Designing a nanobody against aspartate carbamoyltransferase

A tryptophan on a helix was the most distinctive residue of this site, which also offered a tyrosine, a methionine and several acidic side chains. The target was the catalytic chain of aspartate carbamoyltransferase from Burkholderiaceae, possibly just one domain of it. All structures and outcomes here came from a prediction model, and real binding may differ.

Target sequence: MASNMKLFRATQQTLLREAMSQLEMTREEFAARLSVSRRTLDKWLLPSESSDFRALPEMGRAYIQEILTWHSVDSSASNR

Starting nanobody: DVQLVESGGGLVQPGGSLRLSCAASESISSAIFMAWYRQGPGEQRELVAVIFRSGRIHYADSVKGRFTISRDNAKNMVYLLMSNLRPEDTAVYYCNRDNEEPWGQGTQVTVSS

Numbering runs sequentially along each chain, without an antibody scheme. At the start, the binder's CDR1 lay against target Y63 and W70, while its CDR2 followed the helix from M59 to D74. Each trial mutated the best binder so far, called the reference.

In trial 1, introducing S30R in CDR1 and E100K in CDR3 improved predicted binding. Neither original residue had a steady contact. Afterwards R30 only grazed target D74 and K100 still had no partner, although binder N99 now rested against target S35. The added positive charge may have suited this acidic site, but neither mutation could be credited alone. Both were carried forward.

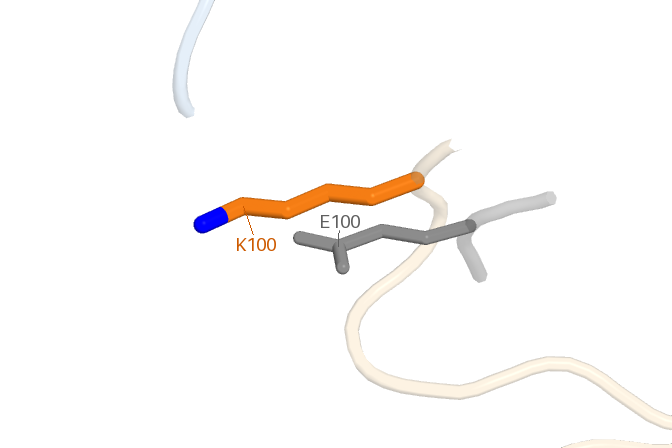
E100K, with no target residue near enough to draw; close-ups show old side chains in gray, new ones in orange and target residues in blue. These views use one predicted model apiece and draw its polar contacts as dashes; the discussion ignores those that don't recur across predictions.

In trial 2, what F52P did to predicted binding was reduce it sharply. In CDR2, F52 had covered target M59, A62, Y63 and E66, whereas the variant could not be placed with confidence. Proline lacks that broad aromatic surface and restricts the backbone, and either could have mattered.

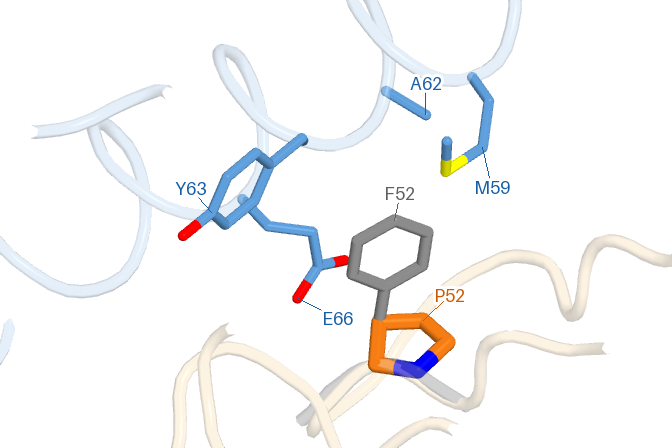
F52P laid onto the earlier pose, beside target M59, A62, Y63 and E66.

In trial 3, F33W in CDR1 and R53F in CDR2 left the reference much the better predicted binder. Binder W33 kept the contact with target Y63 and added M59. F53 still touched target W70 and reached T69 and V73, but lost the arginine's salt bridge to D74. Elsewhere, binder R56 gained a salt bridge to target E66, while binder L47 and N99 lost their packing. The new contacts evidently did not repay the losses.

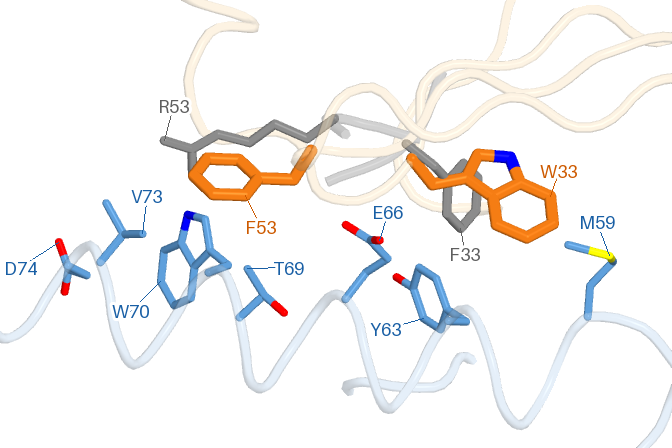
R53F and F33W, with target residues including M59, Y63, W70 and D74.

In trial 4, introducing R53K and R56N into CDR2 greatly weakened predicted binding, and no reliable pose emerged. R53 had lain against target W70 while pairing with D74, and R56 had touched A62 and hydrogen-bonded to Q65. Lysine keeps the charge but lacks arginine's flat guanidinium group, and asparagine is much shorter. Either change could have been responsible.

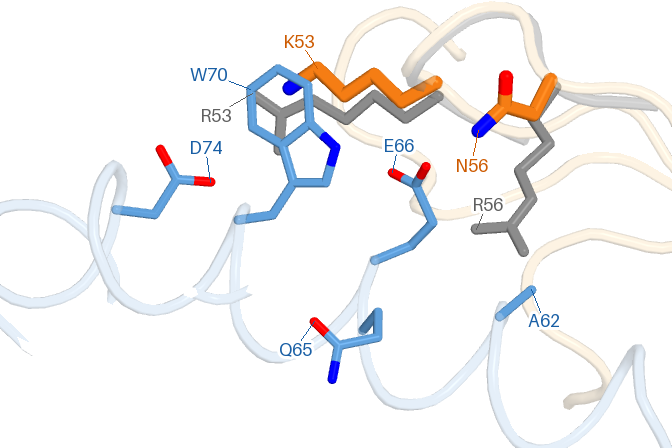
R53K and R56N near target A62, Q65, W70 and D74.

In trial 5, the effect of R53F alone was a large drop in predicted binding, with no dependable pose. This mutation was thus harmful even without F33W. A ring could offer packing to target W70 but no charge to D74, suggesting that the position needed both.

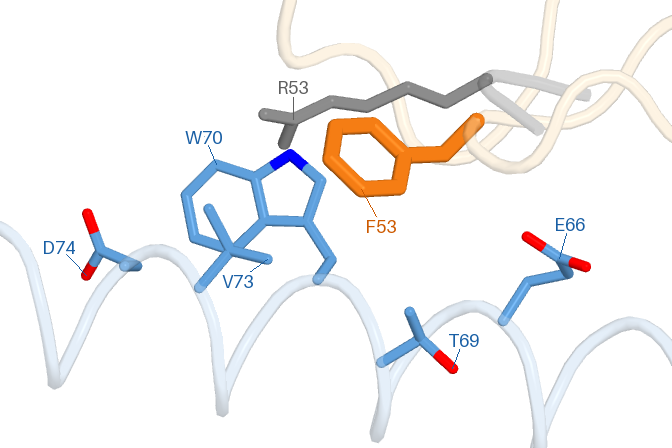
R53F near target T69, W70, V73 and D74.

In trial 6, S54A in CDR2 left the reference far ahead in predicted binding. S54 had hydrogen-bonded to target E66 through both backbone and side chain, whereas alanine merely brushed E66 and W70. The serine hydroxyl probably helped fasten this turn to the carboxylate.

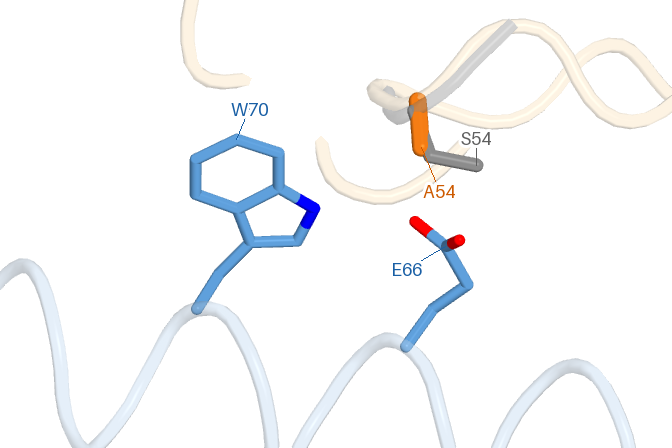
S54A beside target E66 and W70.

In trial 7, introducing I32Y in CDR1 and H58R in CDR2 severely weakened predicted binding, leaving the pose uncertain. Binder I32 had nestled among target Y63, E66, I67 and W70, and binder H58 had touched M59. Tyrosine may have crowded the first spot, or arginine may have suited the nonpolar methionine poorly.

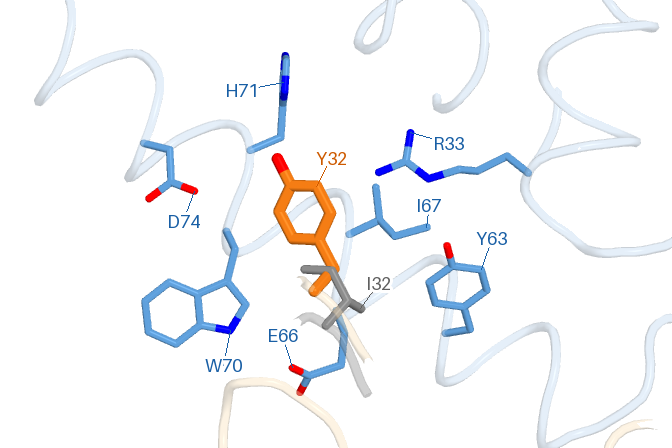
I32Y among target residues including Y63, E66, I67 and W70.

In trial 8, what I32H did on its own was cut predicted binding steeply. No trustworthy pose replaced the isoleucine's packing against target Y63, E66, I67 and W70. Together with the tyrosine result, this suggested that polar rings fitted badly in this largely hydrophobic hollow.

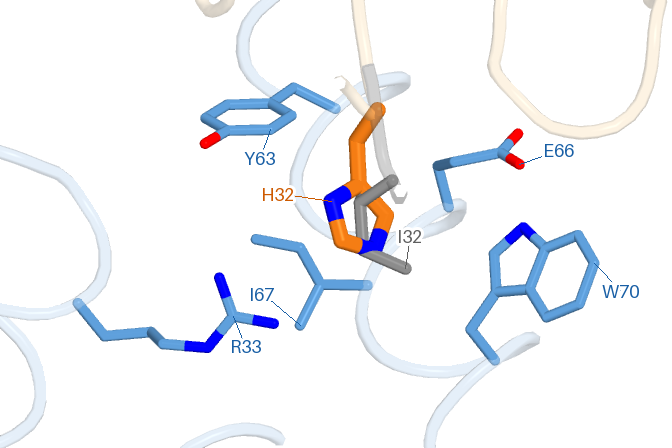
I32H beside target Y63, E66, I67 and W70.

In trial 9, F33Y and F52Q produced a binder predicted to fall far short of the reference, with no settled pose. Both phenylalanines had pressed against target Y63, and F52 also against M59, A62 and E66. Exchanging that ring for a polar amide was the more drastic change, though the two effects were not separated.

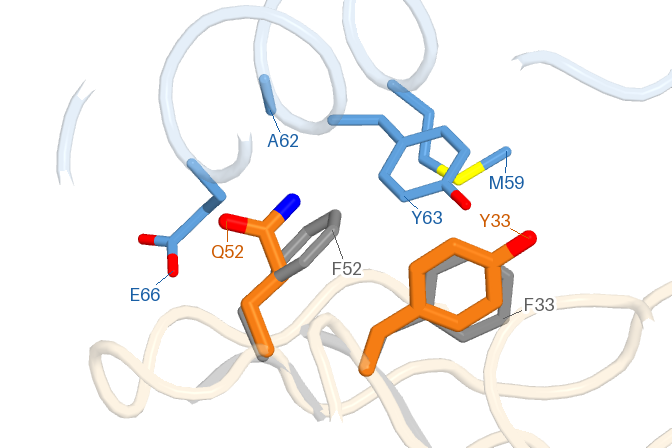
F52Q and F33Y laid onto the earlier pose, near target M59, A62, Y63 and E66.

In trial 10, introducing I32L and H58F left predicted binding about the same. Leucine kept target Y63, I67 and W70 but lost E66, while binder F58 extended the histidine's contact with target M59 to E58 and A62. In CDR3, D98 lost a backbone hydrogen bond to target Y63, and N99 lost its hold on S35. Gains and losses may have cancelled, and the reference stayed unchanged.

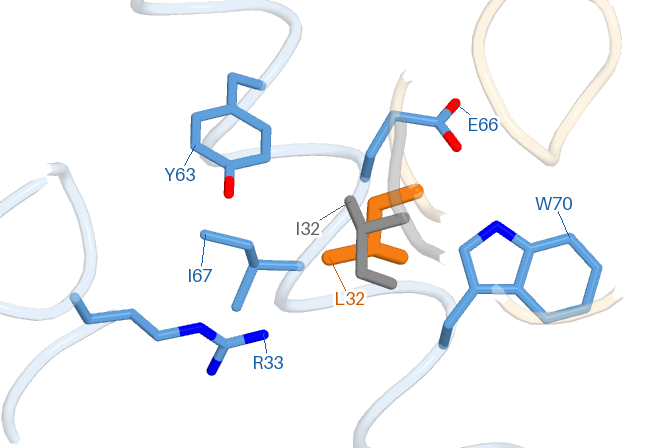
I32L beside target Y63, E66, I67 and W70.

In trial 11, the predicted effect of S54G with R56L was a heavy loss of binding, and the model found no convincing pose. The pair removed the hydroxyl that had bonded to target E66 and the guanidinium that had bonded to Q65. Losing two neighbouring polar attachments plausibly loosened CDR2.

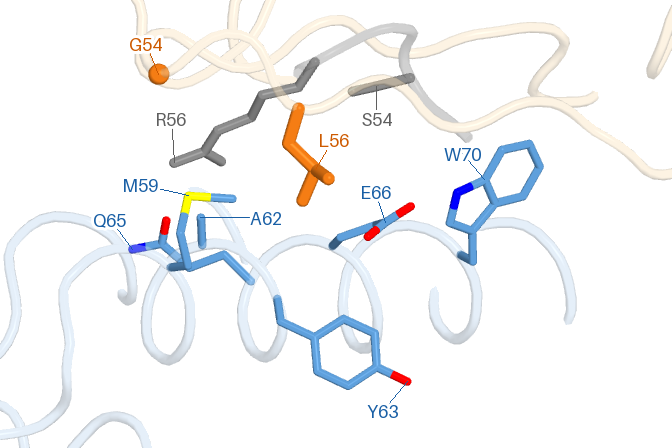
R56L and S54G near target A62, Q65 and E66.

In trial 12, F52L left the reference the stronger predicted binder by a wide margin. Leucine touched only target E66, giving up M59, A62 and Y63, and binder R56 and N99 also lost packing contacts. Hydrophobicity alone seemed insufficient at position 52, where the breadth of the ring probably mattered.

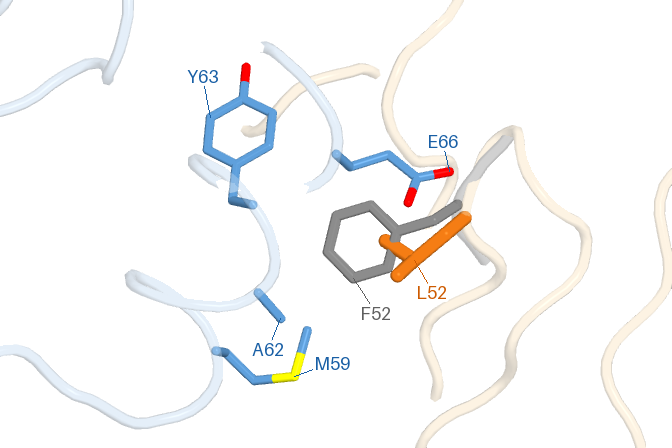
F52L beside target M59, A62, Y63 and E66.

In trial 13, introducing F33Y and R56G weakened predicted binding. Binder Y33 still met target Y63, but glycine retained neither the packing on A62 nor the hydrogen bond to Q65. Framework residue L47 also left target M59. The contacts pointed toward the missing arginine, although a cost from the tyrosine could not be excluded.

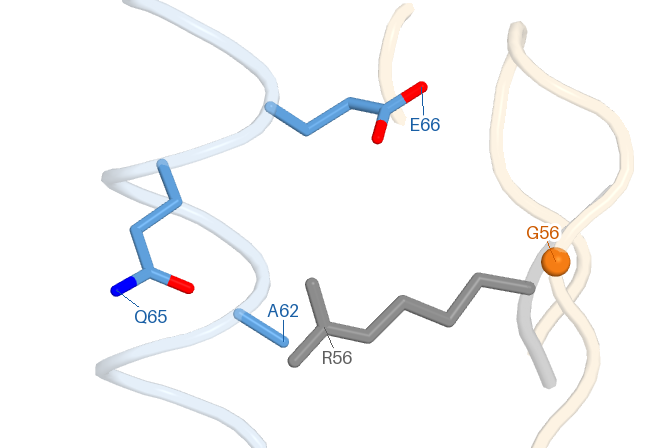
R56G near target A62, Q65 and E66.

In trial 14, what I32V and D98E did to predicted binding was improve it. Valine kept target Y63, E66 and I67 but gave up W70. In CDR3, D98 had made only a backbone hydrogen bond to target Y63. E98 packed against and hydrogen-bonded to Y63, formed a salt bridge with target R33, and made a backbone hydrogen bond to S35. Binder K100 also gained bonds to target S35 and the R33 backbone, while L47 and N99 lost packing. Glutamate's extra reach offered a likely explanation, but it was not tested alone. Both mutations entered the reference.

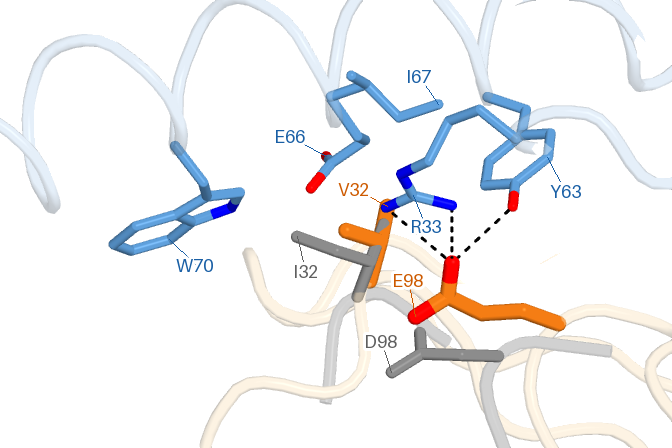
I32V and D98E with target R33, Y63, E66, I67 and W70.

In trial 15, R53E left the reference far superior in predicted binding. The variant had no credible pose. It put a negative charge where arginine had packed on target W70 and paired with D74, presumably turning attraction into repulsion.

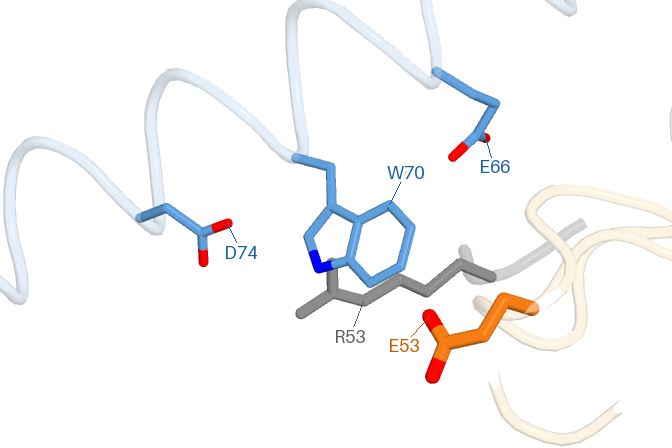
R53E near target E66, W70 and D74.

In trial 16, introducing K100E, a return to the starting residue, greatly weakened predicted binding. Despite lying near the like charge of target R33, K100 had hydrogen-bonded to target S35 and the backbone of A32 and R33. Glutamate made no lasting contact, probably because it could not donate those bonds. Binder V32 also shifted from target Y63 to W70, and binder S54 and E98 each lost a backbone hydrogen bond.

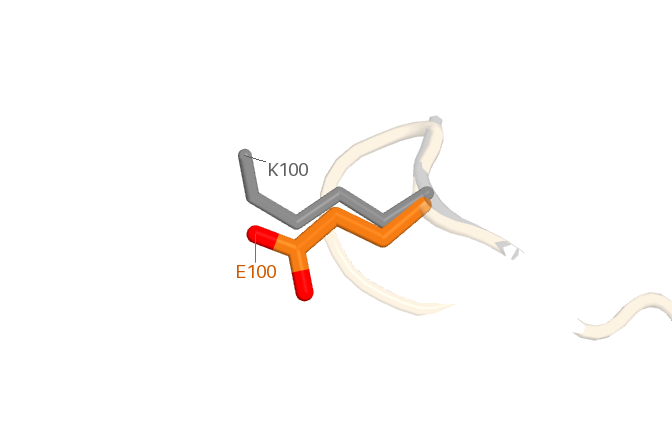
K100E, with the old binder laid onto the new pose and no target residue near enough to draw.

In trial 17, the predicted effect of R30N with S54G was to reduce binding. Asparagine lost the arginine's faint touch on target D74. Glycine kept the backbone hydrogen bond to target E66 but had no side chain to supply the second. This again suggested a role for the hydroxyl, though the lost charge may have contributed.

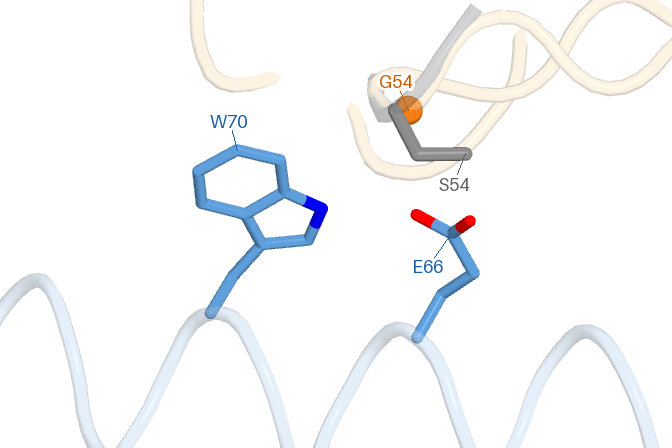
S54G beside target E66 and W70.

In trial 18, R53M and K100V made a binder predicted to trail the reference badly, with no well-defined pose. Methionine could not replace the salt bridge to target D74, nor valine the side-chain hydrogen bonds around target A32, R33 and S35. Nonpolar residues seemed ill suited to these roles, though the blame could not be divided.

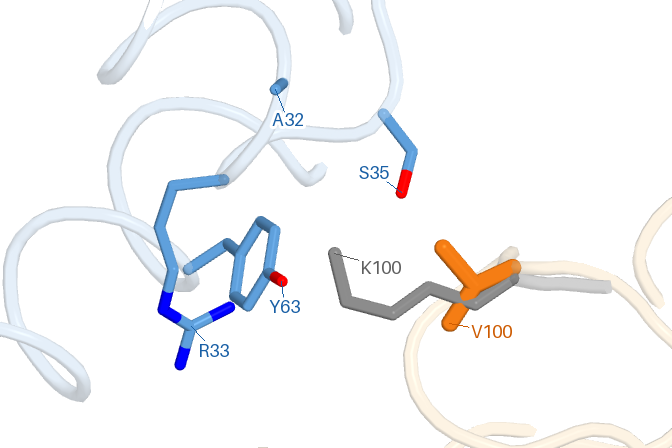
K100V laid onto the earlier pose, near target A32, R33, S35 and Y63.

In trial 19, introducing H58F alone improved predicted binding, and it was kept. Histidine had touched only target M59, whereas phenylalanine covered target E58, M59 and A62, and binder N99 regained its packing on S35. The larger, less polar ring probably suited the methionine patch better. I32L may have masked this benefit in trial 10, although the rest of the binder also differed then.

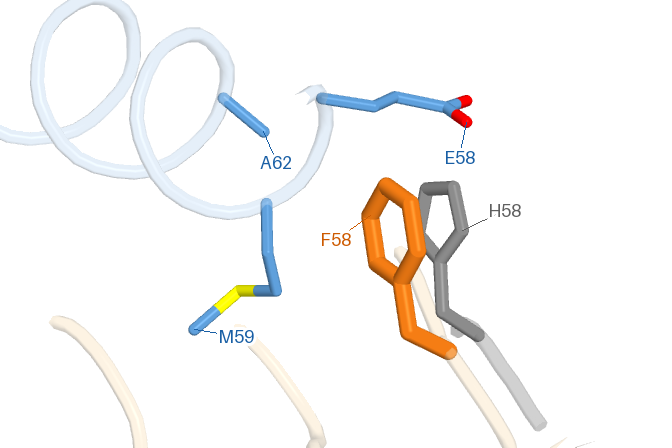
H58F beside target E58, M59 and A62.

That variant was the best design overall. It carried S30R, I32V, H58F, D98E and E100K, had a confidently modelled interface, and was predicted to bind far better than the starting nanobody.

Final nanobody: DVQLVESGGGLVQPGGSLRLSCAASESISRAVFMAWYRQGPGEQRELVAVIFRSGRIFYADSVKGRFTISRDNAKNMVYLLMSNLRPEDTAVYYCNRENKEPWGQGTQVTVSS

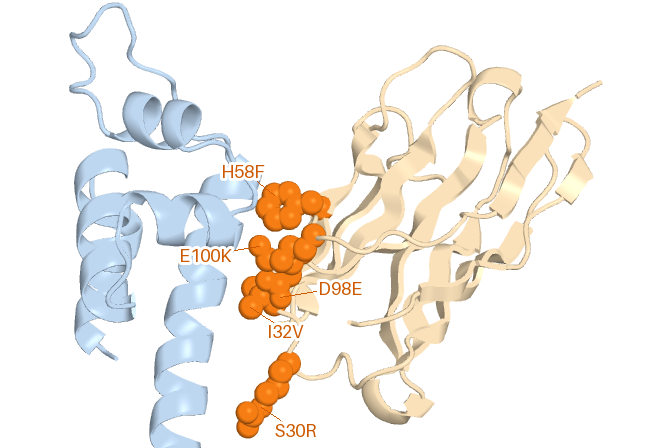
The final complex, with the target in pale blue, the binder in pale orange and side chains that differ from the start as orange spheres.

The predictions favored a hydrophobic core over target M59, A62, Y63 and I67. It drew on phenylalanines at binder positions 52 and 58, supported by V50 and F33, and on a compact aliphatic residue at 32, either valine or isoleucine. Around that core they favored specific polar partners: arginine at 53 for target W70 and D74, serine at 54 for E66, and, in CDR3, glutamate at 98 and lysine at 100 for the region around target R33 and S35. The evidence for R30, V32 and E98, and for keeping F33 and R56, came only from paired mutations and was less certain.

The predictions argued against polar rings at binder position 32, smaller residues at 52, removal of the hydroxyl at 54 and a negative charge at 100. Every variant that replaced R53 fared much worse in the model, so packing against the target's tryptophan was best combined with a salt bridge to the nearby aspartate.